A hydrophobic patch bordered by lysines and arginines sets a binder two chemical tasks: cover the greasy surface, and accommodate the charges around it. That is the problem at this site on a bacterial antibiotic biosynthesis monooxygenase, approached here with variants of a 94-residue minibinder. All structures and binding effects below are computed, not measured.

Target: MSVTLIAKIKAKQGSEGQLEQAFHDMIKKVRAAEPGCQAYILHKANDDPTQFVWYETYADQAAFDNHRKTEHMKEMGSRIANLLDGRPQIEMLTELDRK

Starting binder: SKLRRKVYEMLKEAGLSEEEISEILKVVELAEKMAGEEGRKARRKKGEAERKEALEEIVEGFDKVADQMSPESAKFFTMYEGAILFLLDELMKQ

Folding the sequences together gives this model.
């Protein structure tokens, strides 16, 4: 069963550039090392430059578990923990349809 | 302990619930006990490899805690795990 989620992550005021760069670097590592990650798409809210939104899809639960246990995930975490404004909002989803 | 309090304050400011923080702190407390034993071994043996092995055991402990969390909480926790591991590594160097 595939795993789909949205993660809303807000940067502290003034840290949005640093956070965005860490996210770009993470995308490169996921692309290179995580074939089980089927979508890893970064967005920024049009009306709030501090608000980032991820859309993520993994082939199955094992691929999702692997993603969160990778060394590059720990590296990103240590880099960004002090850049965040509040708790990330994470919603697990079921894909119902696509074109 | 200083580390336990520092981790608590970090996670509280990040917006974790008291329940989530409590589960994470159980692992931190166990890791501090292990680091006390592994730290003495590392200083006595002067071994970087001993410290690295202790950190790997701590990572396994965090992974087990995260495996018991909801997917939402597990994803969230792993965003802070690296920062916590950095603090533990600094403690073990002393």
């Amino acid at each position: 069963m595939s795993v789909t989620l949205i993660a809303k992550i807000k940067a502290k005021q003034g840290s949005e550039g640093q956070l965005e760069q860490a996210f770009h670097d993470m995308i490169k590592k996921v692309r290179a090392a995580e074939p089980g990650c089927q979508a890893y798409i970064l967005h920024k809210a049009n009306d709030d430059p501090t608000q980032f939104v991820w859309y993520e899809t993994y082939a199955d639960q094992a691929a999702f578990d692997n993603h969160r246990k990778t060394e590059h995930m720990k590296e990103m975490g240590s880099r960004i923990a002090n850049l965040l404004d509040g708790r990330p909002q994470i919603e697990m989803l079921t894909e119902l349809d696509r074109k | 302990s200083k580390l336990r309090r520092k981790v608590y304050e970090m996670l509280k400011e990040a917006g974790l619930s008291e329940e989530e923080i409590s589960e994470i702190l159980k692992v931190v407390e166990l890791a501090e006990k292990m680091a006390g034993e592994e730290g003495r071994k590392a200083r006595r043996k002067k071994g970087e490899a001993e410290r690295k092995e202790a950190l790997e055991e701590i990572v396994e402990g965090f992974d087990k805690v995260a495996d018991q969390m909801s997917p939402e909480s597990a994803k969230f926790f792993t965003m802070y795990e690296g920062a916590i591991l950095f603090l533990l590594d600094e403690l073990m160097k002393q």

M79D is predicted to underperform the starting design by a wide margin. Met79, on the binder's fifth helix, rests against the target's Ile9 and Pro88, whereas the mutant has no reliable placement. Burying a carboxylate among nonpolar groups is probably too costly.

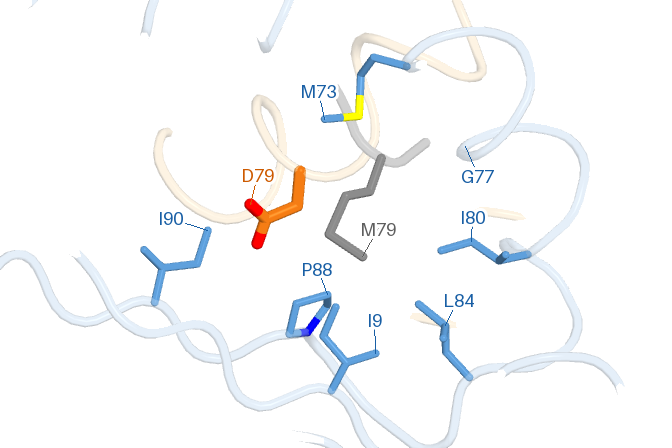
M79D, with the old side chain gray, the new one orange, and target residues including Ile9 and Pro88 blue. Throughout, dashed lines are the polar contacts of just the one model drawn; the discussion ignores those that don't recur across predictions.

Carrying G82A, the binder is predicted to bind less well than the start. Gly82, on the same helix, grazes target Lys74 and Ser78. Alanine leaves the binding geometry uncertain, perhaps because even a methyl group crowds this spot.

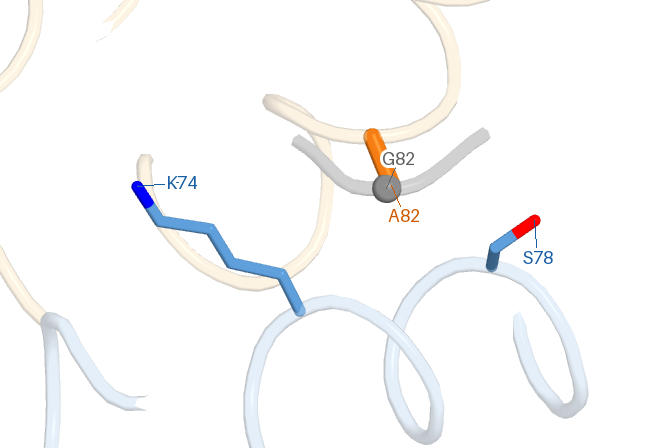
G82A beside target Lys74 and Ser78.

The A14Y variant is expected to bind far better than the start, becoming the best design so far. Ala14, on the binder's first helix, only brushes target Arg87. Tyrosine reaches target Ala81 and Asn82, and its backbone hydrogen-bonds to Lys12. Elsewhere, binder Glu23 gains a salt bridge to target Arg87, while binder Lys75 loses a hydrogen bond to target His67. The added contacts plausibly outweigh that loss.

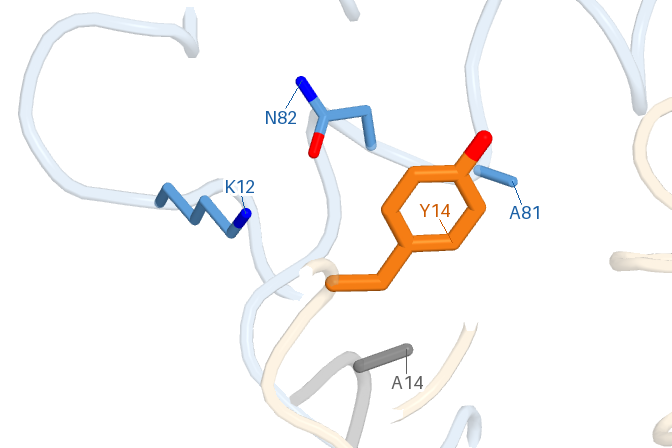
A14Y near target Lys12, Ala81 and Asn82, with the old binder laid onto the new pose.

E20R, added to the A14Y design, falls far behind it in predicted binding. Glu20, on the binder's second helix, lies against target Arg87 and hydrogen-bonds to its backbone. Arginine yields no convincing complex, possibly because the two positive charges repel.

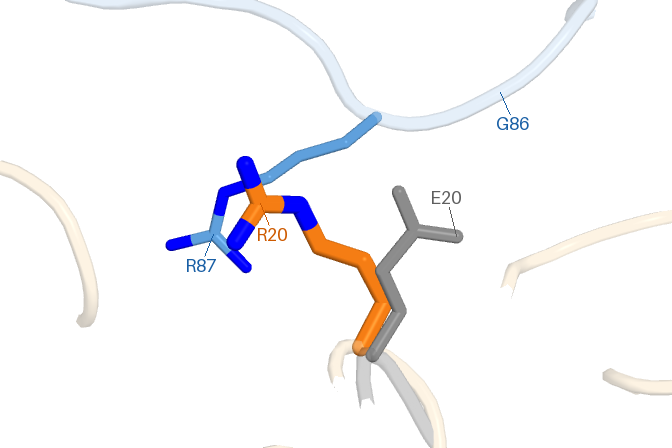
E20R laid onto the earlier pose, beside target Gly86 and Arg87.

With F76T, predicted binding is greatly impaired. The ring of Phe76, on the binder's fifth helix, covers target Arg87 and Pro88. Threonine only skims these and Ile90, and seems too small to fill the space. Binder Tyr14 also loses target Lys12 and Asn82, and binder Glu23 loses its salt bridge.

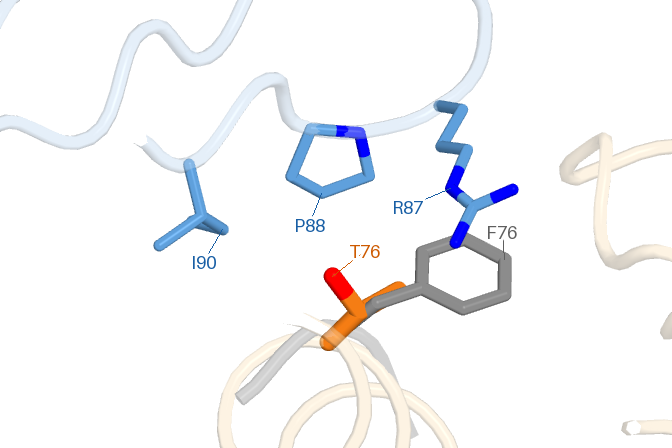
F76T with target Arg87, Pro88 and Ile90.

The D63Y variant is expected to bind far worse than the best design so far. Asp63, on the binder's fourth helix, sits against target Lys69, and the mutant cannot be placed with confidence. A small acid may suit this lysine-rich edge better than a bulky ring.

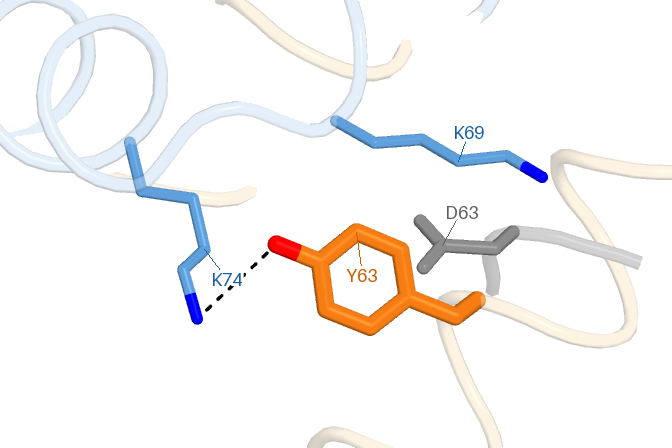
D63Y near target Lys69 and Lys74.

D67E is computed to trail the A14Y design badly. Asp67, one turn along the binder's fourth helix, forms salt bridges with target Arg68 and Lys69 while sitting near target Asp65. Glutamate keeps the charge but gives no dependable pose, suggesting that reach matters here too.

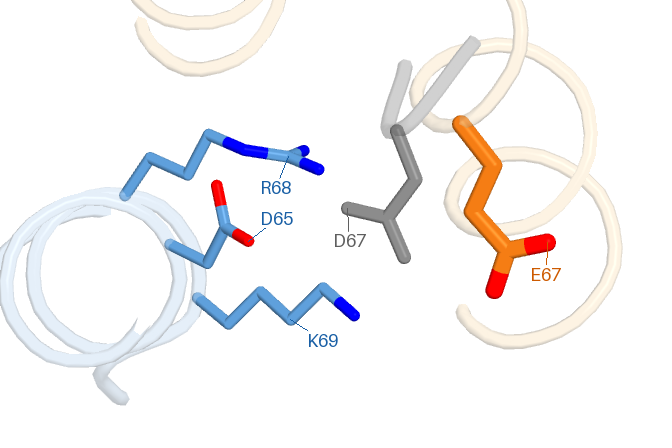
D67E among target Asp65, Arg68 and Lys69.

Carrying A66Y/E72K/F76L, the binder is much impaired in modelled binding. Beforehand, its Ala66 brushes target Arg68, its Glu72 meets target Ile90 and Met92, and its Phe76 covers target Arg87 and Pro88. The mutant has no clear placement, and the effects of added bulk, reversed charge and a lost ring cannot be separated.

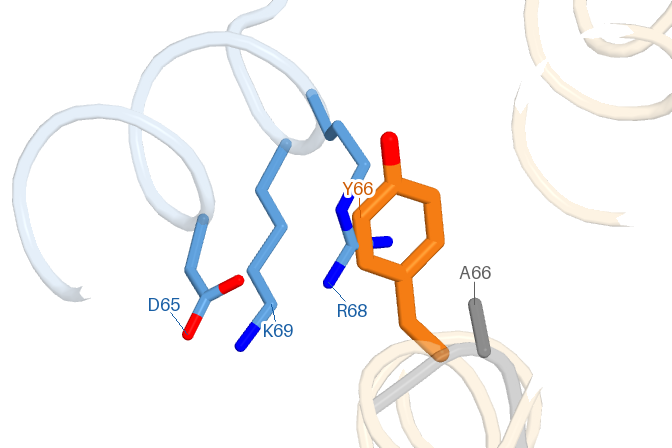
A66Y laid onto the earlier pose, near target Asp65, Arg68 and Lys69.

The E23D variant is predicted to bind far worse, so A14Y alone carries forward. Glu23, on the binder's second helix, pairs with target Arg87. Aspartate may be too short to make that bridge, though there is no trustworthy complex to inspect.

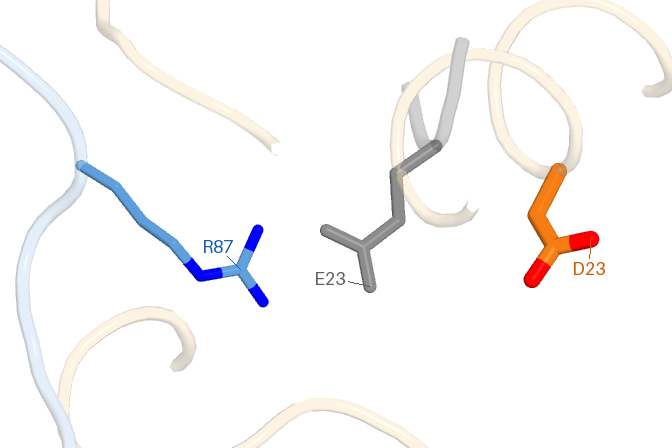
E23D laid onto the earlier pose, beside target Arg87.

Y14A/M79Y/Y80M is predicted to outperform the A14Y design and becomes the best design so far. Binder Tyr79 keeps methionine's contacts with target Ile9 and Pro88 and adds Met73, Met76 and Ile80. At binder position 80, tyrosine's contact with target Ala81 gives way to methionine's with Pro88. The restored Ala14 gives up tyrosine's contacts and makes a backbone-to-backbone hydrogen bond with target Gly86.

Binder Leu16 now meets target Arg87, and binder Lys75 regains target His67, although the salt bridge from binder Glu23 goes. Fuller coverage of the hydrophobic patch is an appealing explanation, but no single mutation can take the credit.

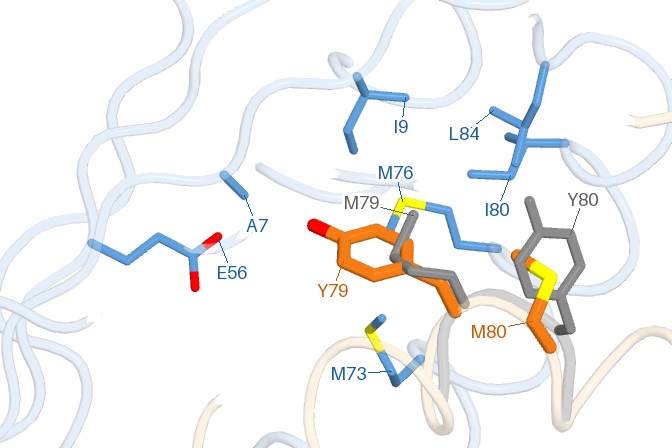
M79Y/Y80M with target residues including Ile9, Met73, Met76 and Ile80.

With E13W added to this new design, predicted binding drops sharply. Glu13, on the binder's first helix, hardly reaches target Lys12, whereas tryptophan lies across target Leu84, Gly86, Arg87 and Pro88. Binder Phe76 and Glu81 gain contacts too. However, binder Ala14 loses its hydrogen bond, and binder Leu16 and Glu20 let go of target Arg87. The large ring may displace a better fit along this target loop.

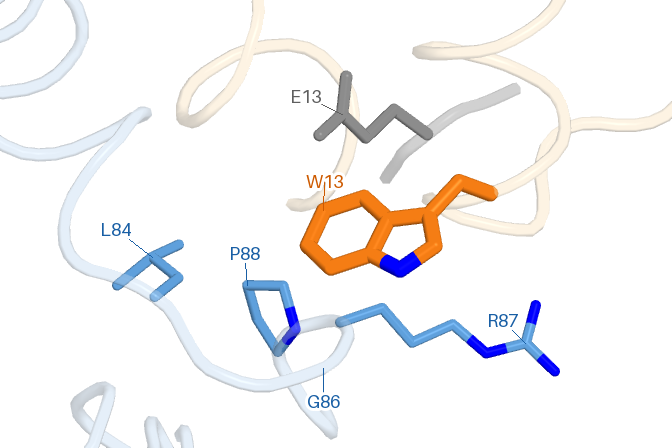
E13W near target Leu84, Gly86, Arg87 and Pro88, with the old binder laid onto the new pose.

The A66D/K75M/E81W variant is expected to bind far worse than the best design so far. Binder Lys75 uses its whole length: its carbon chain touches target Leu5, Phe64 and Ile90, while its amine pairs with Glu56 and hydrogen-bonds to His67. Methionine touches target Phe64, Arg68 and Ile90 but loses the polar links. Binder position 66 goes from grazing target Arg68 to forming a salt bridge with it, as binder Asp67 loses its own. Position 81 trades a light touch on target Lys74 for contact with Lys69. Losing the amine could be costly, but this mutant does not isolate it.

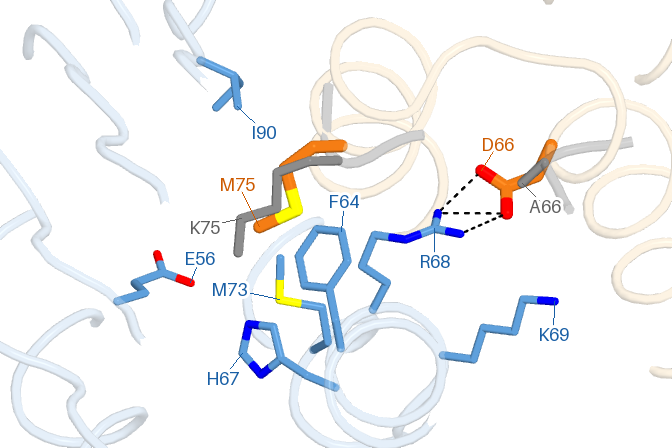
K75M and A66D with target residues including Glu56, His67 and Arg68.

L16W/Y79R/F86N greatly underperforms in the prediction, with no settled binding geometry. It enlarges the binder's loop residue Leu16, which fits against target Gly86 and Arg87, puts a charge where Tyr79 meets the hydrophobic patch, and removes Phe86, which skims target Ser78. The charge at 79 recalls M79D, though any of the mutations could contribute.

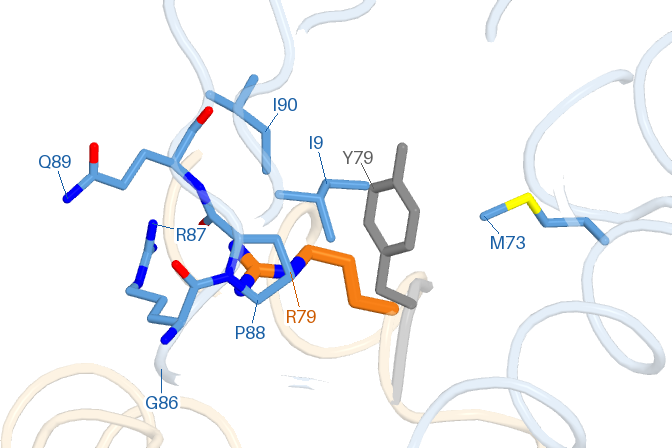
Y79R laid onto the earlier pose, near target Ile9, Met73 and Pro88.

Carrying L16F/D63E/F76Y, the binder is predicted to be much weaker than the best design so far. Its Phe16 only grazes target Arg87, where leucine met both Gly86 and Arg87. Its Glu63 keeps target Lys69 and adds a salt bridge to Lys74, while its Tyr76 retains phenylalanine's partners. Binder Ala14 and Glu20 lose their hold on the target loop, so a poorer fit there may outweigh the new bridge.

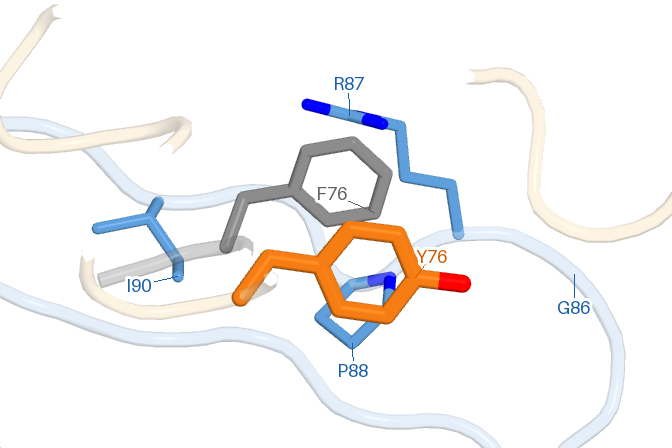
F76Y with target Gly86, Arg87, Pro88 and Ile90.

The T78S variant is expected to bind better and is carried forward. On the binder's fifth helix, serine touches target Arg68 and Met73 just as threonine does. Binder Glu13 gains a backbone hydrogen bond to target Lys12, binder Glu81 settles against target Lys74, and binder Tyr79 loses target Ile80. Removing a methyl group may let the helix reseat, but the local contacts do not explain the gain.

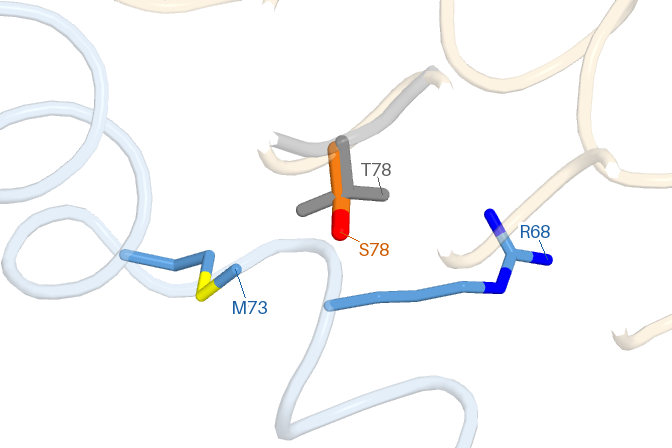
T78S beside target Arg68 and Met73.

E72T is predicted to fall far short of the design carrying T78S. Glu72, early in the binder's fifth helix, forms a salt bridge with target Arg87 and touches Ile90. Neutral threonine keeps only the Ile90 contact. Binder Glu13 and Ala14 also lose their backbone hydrogen bonds, and binder Leu16 leaves target Gly86, suggesting that the bridge steadies this whole edge.

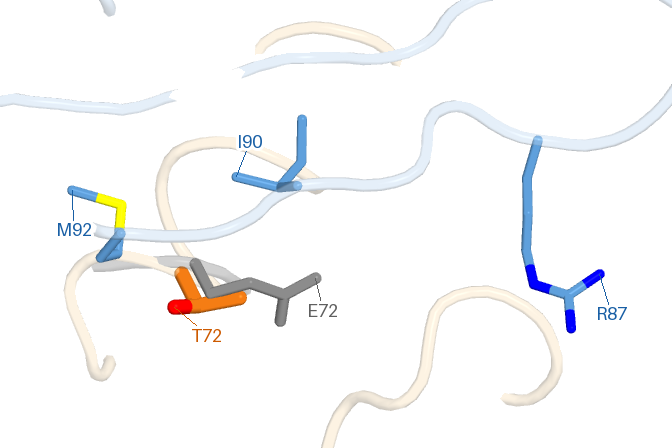
E72T with target Arg87, Ile90 and Met92.

The best design overall differs from the start by T78S/M79Y/Y80M. It is predicted to bind far better than the start, with a confidently modelled interface.

Final binder: SKLRRKVYEMLKEAGLSEEEISEILKVVELAEKMAGEEGRKARRKKGEAERKEALEEIVEGFDKVADQMSPESAKFFSYMEGAILFLLDELMKQ

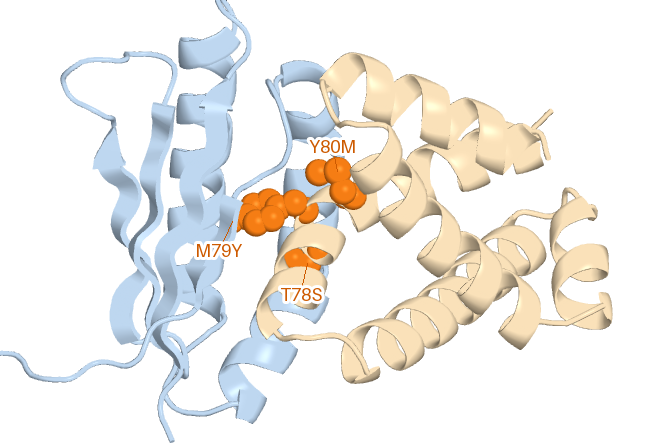
The final complex, with the target pale blue, the binder pale orange, and side chains that differ from the start as orange spheres.

For this target, the predictions favor a binder whose fifth helix covers the hydrophobic patch with large, uncharged side chains: Phe76, and Tyr79 together with Met80. Nearby positions do best small, with serine at 78 and glycine at 82, while Lys75 reaches the target's Glu56 and His67. Around the rim, the favored binder offers acids, with Asp63 and Asp67 facing the target's Arg68 and Lys69 region, and Glu20 and Glu72 facing target Arg87. Its Ala14 and Leu16 sit closely against the target loop at Gly86.

The predictions disfavor charge at binder position 79, a small side chain at 76, and removing or resizing the rim acids. Once that loop is closely fitted, extra bulk at binder positions 13 and 16 also looks best avoided.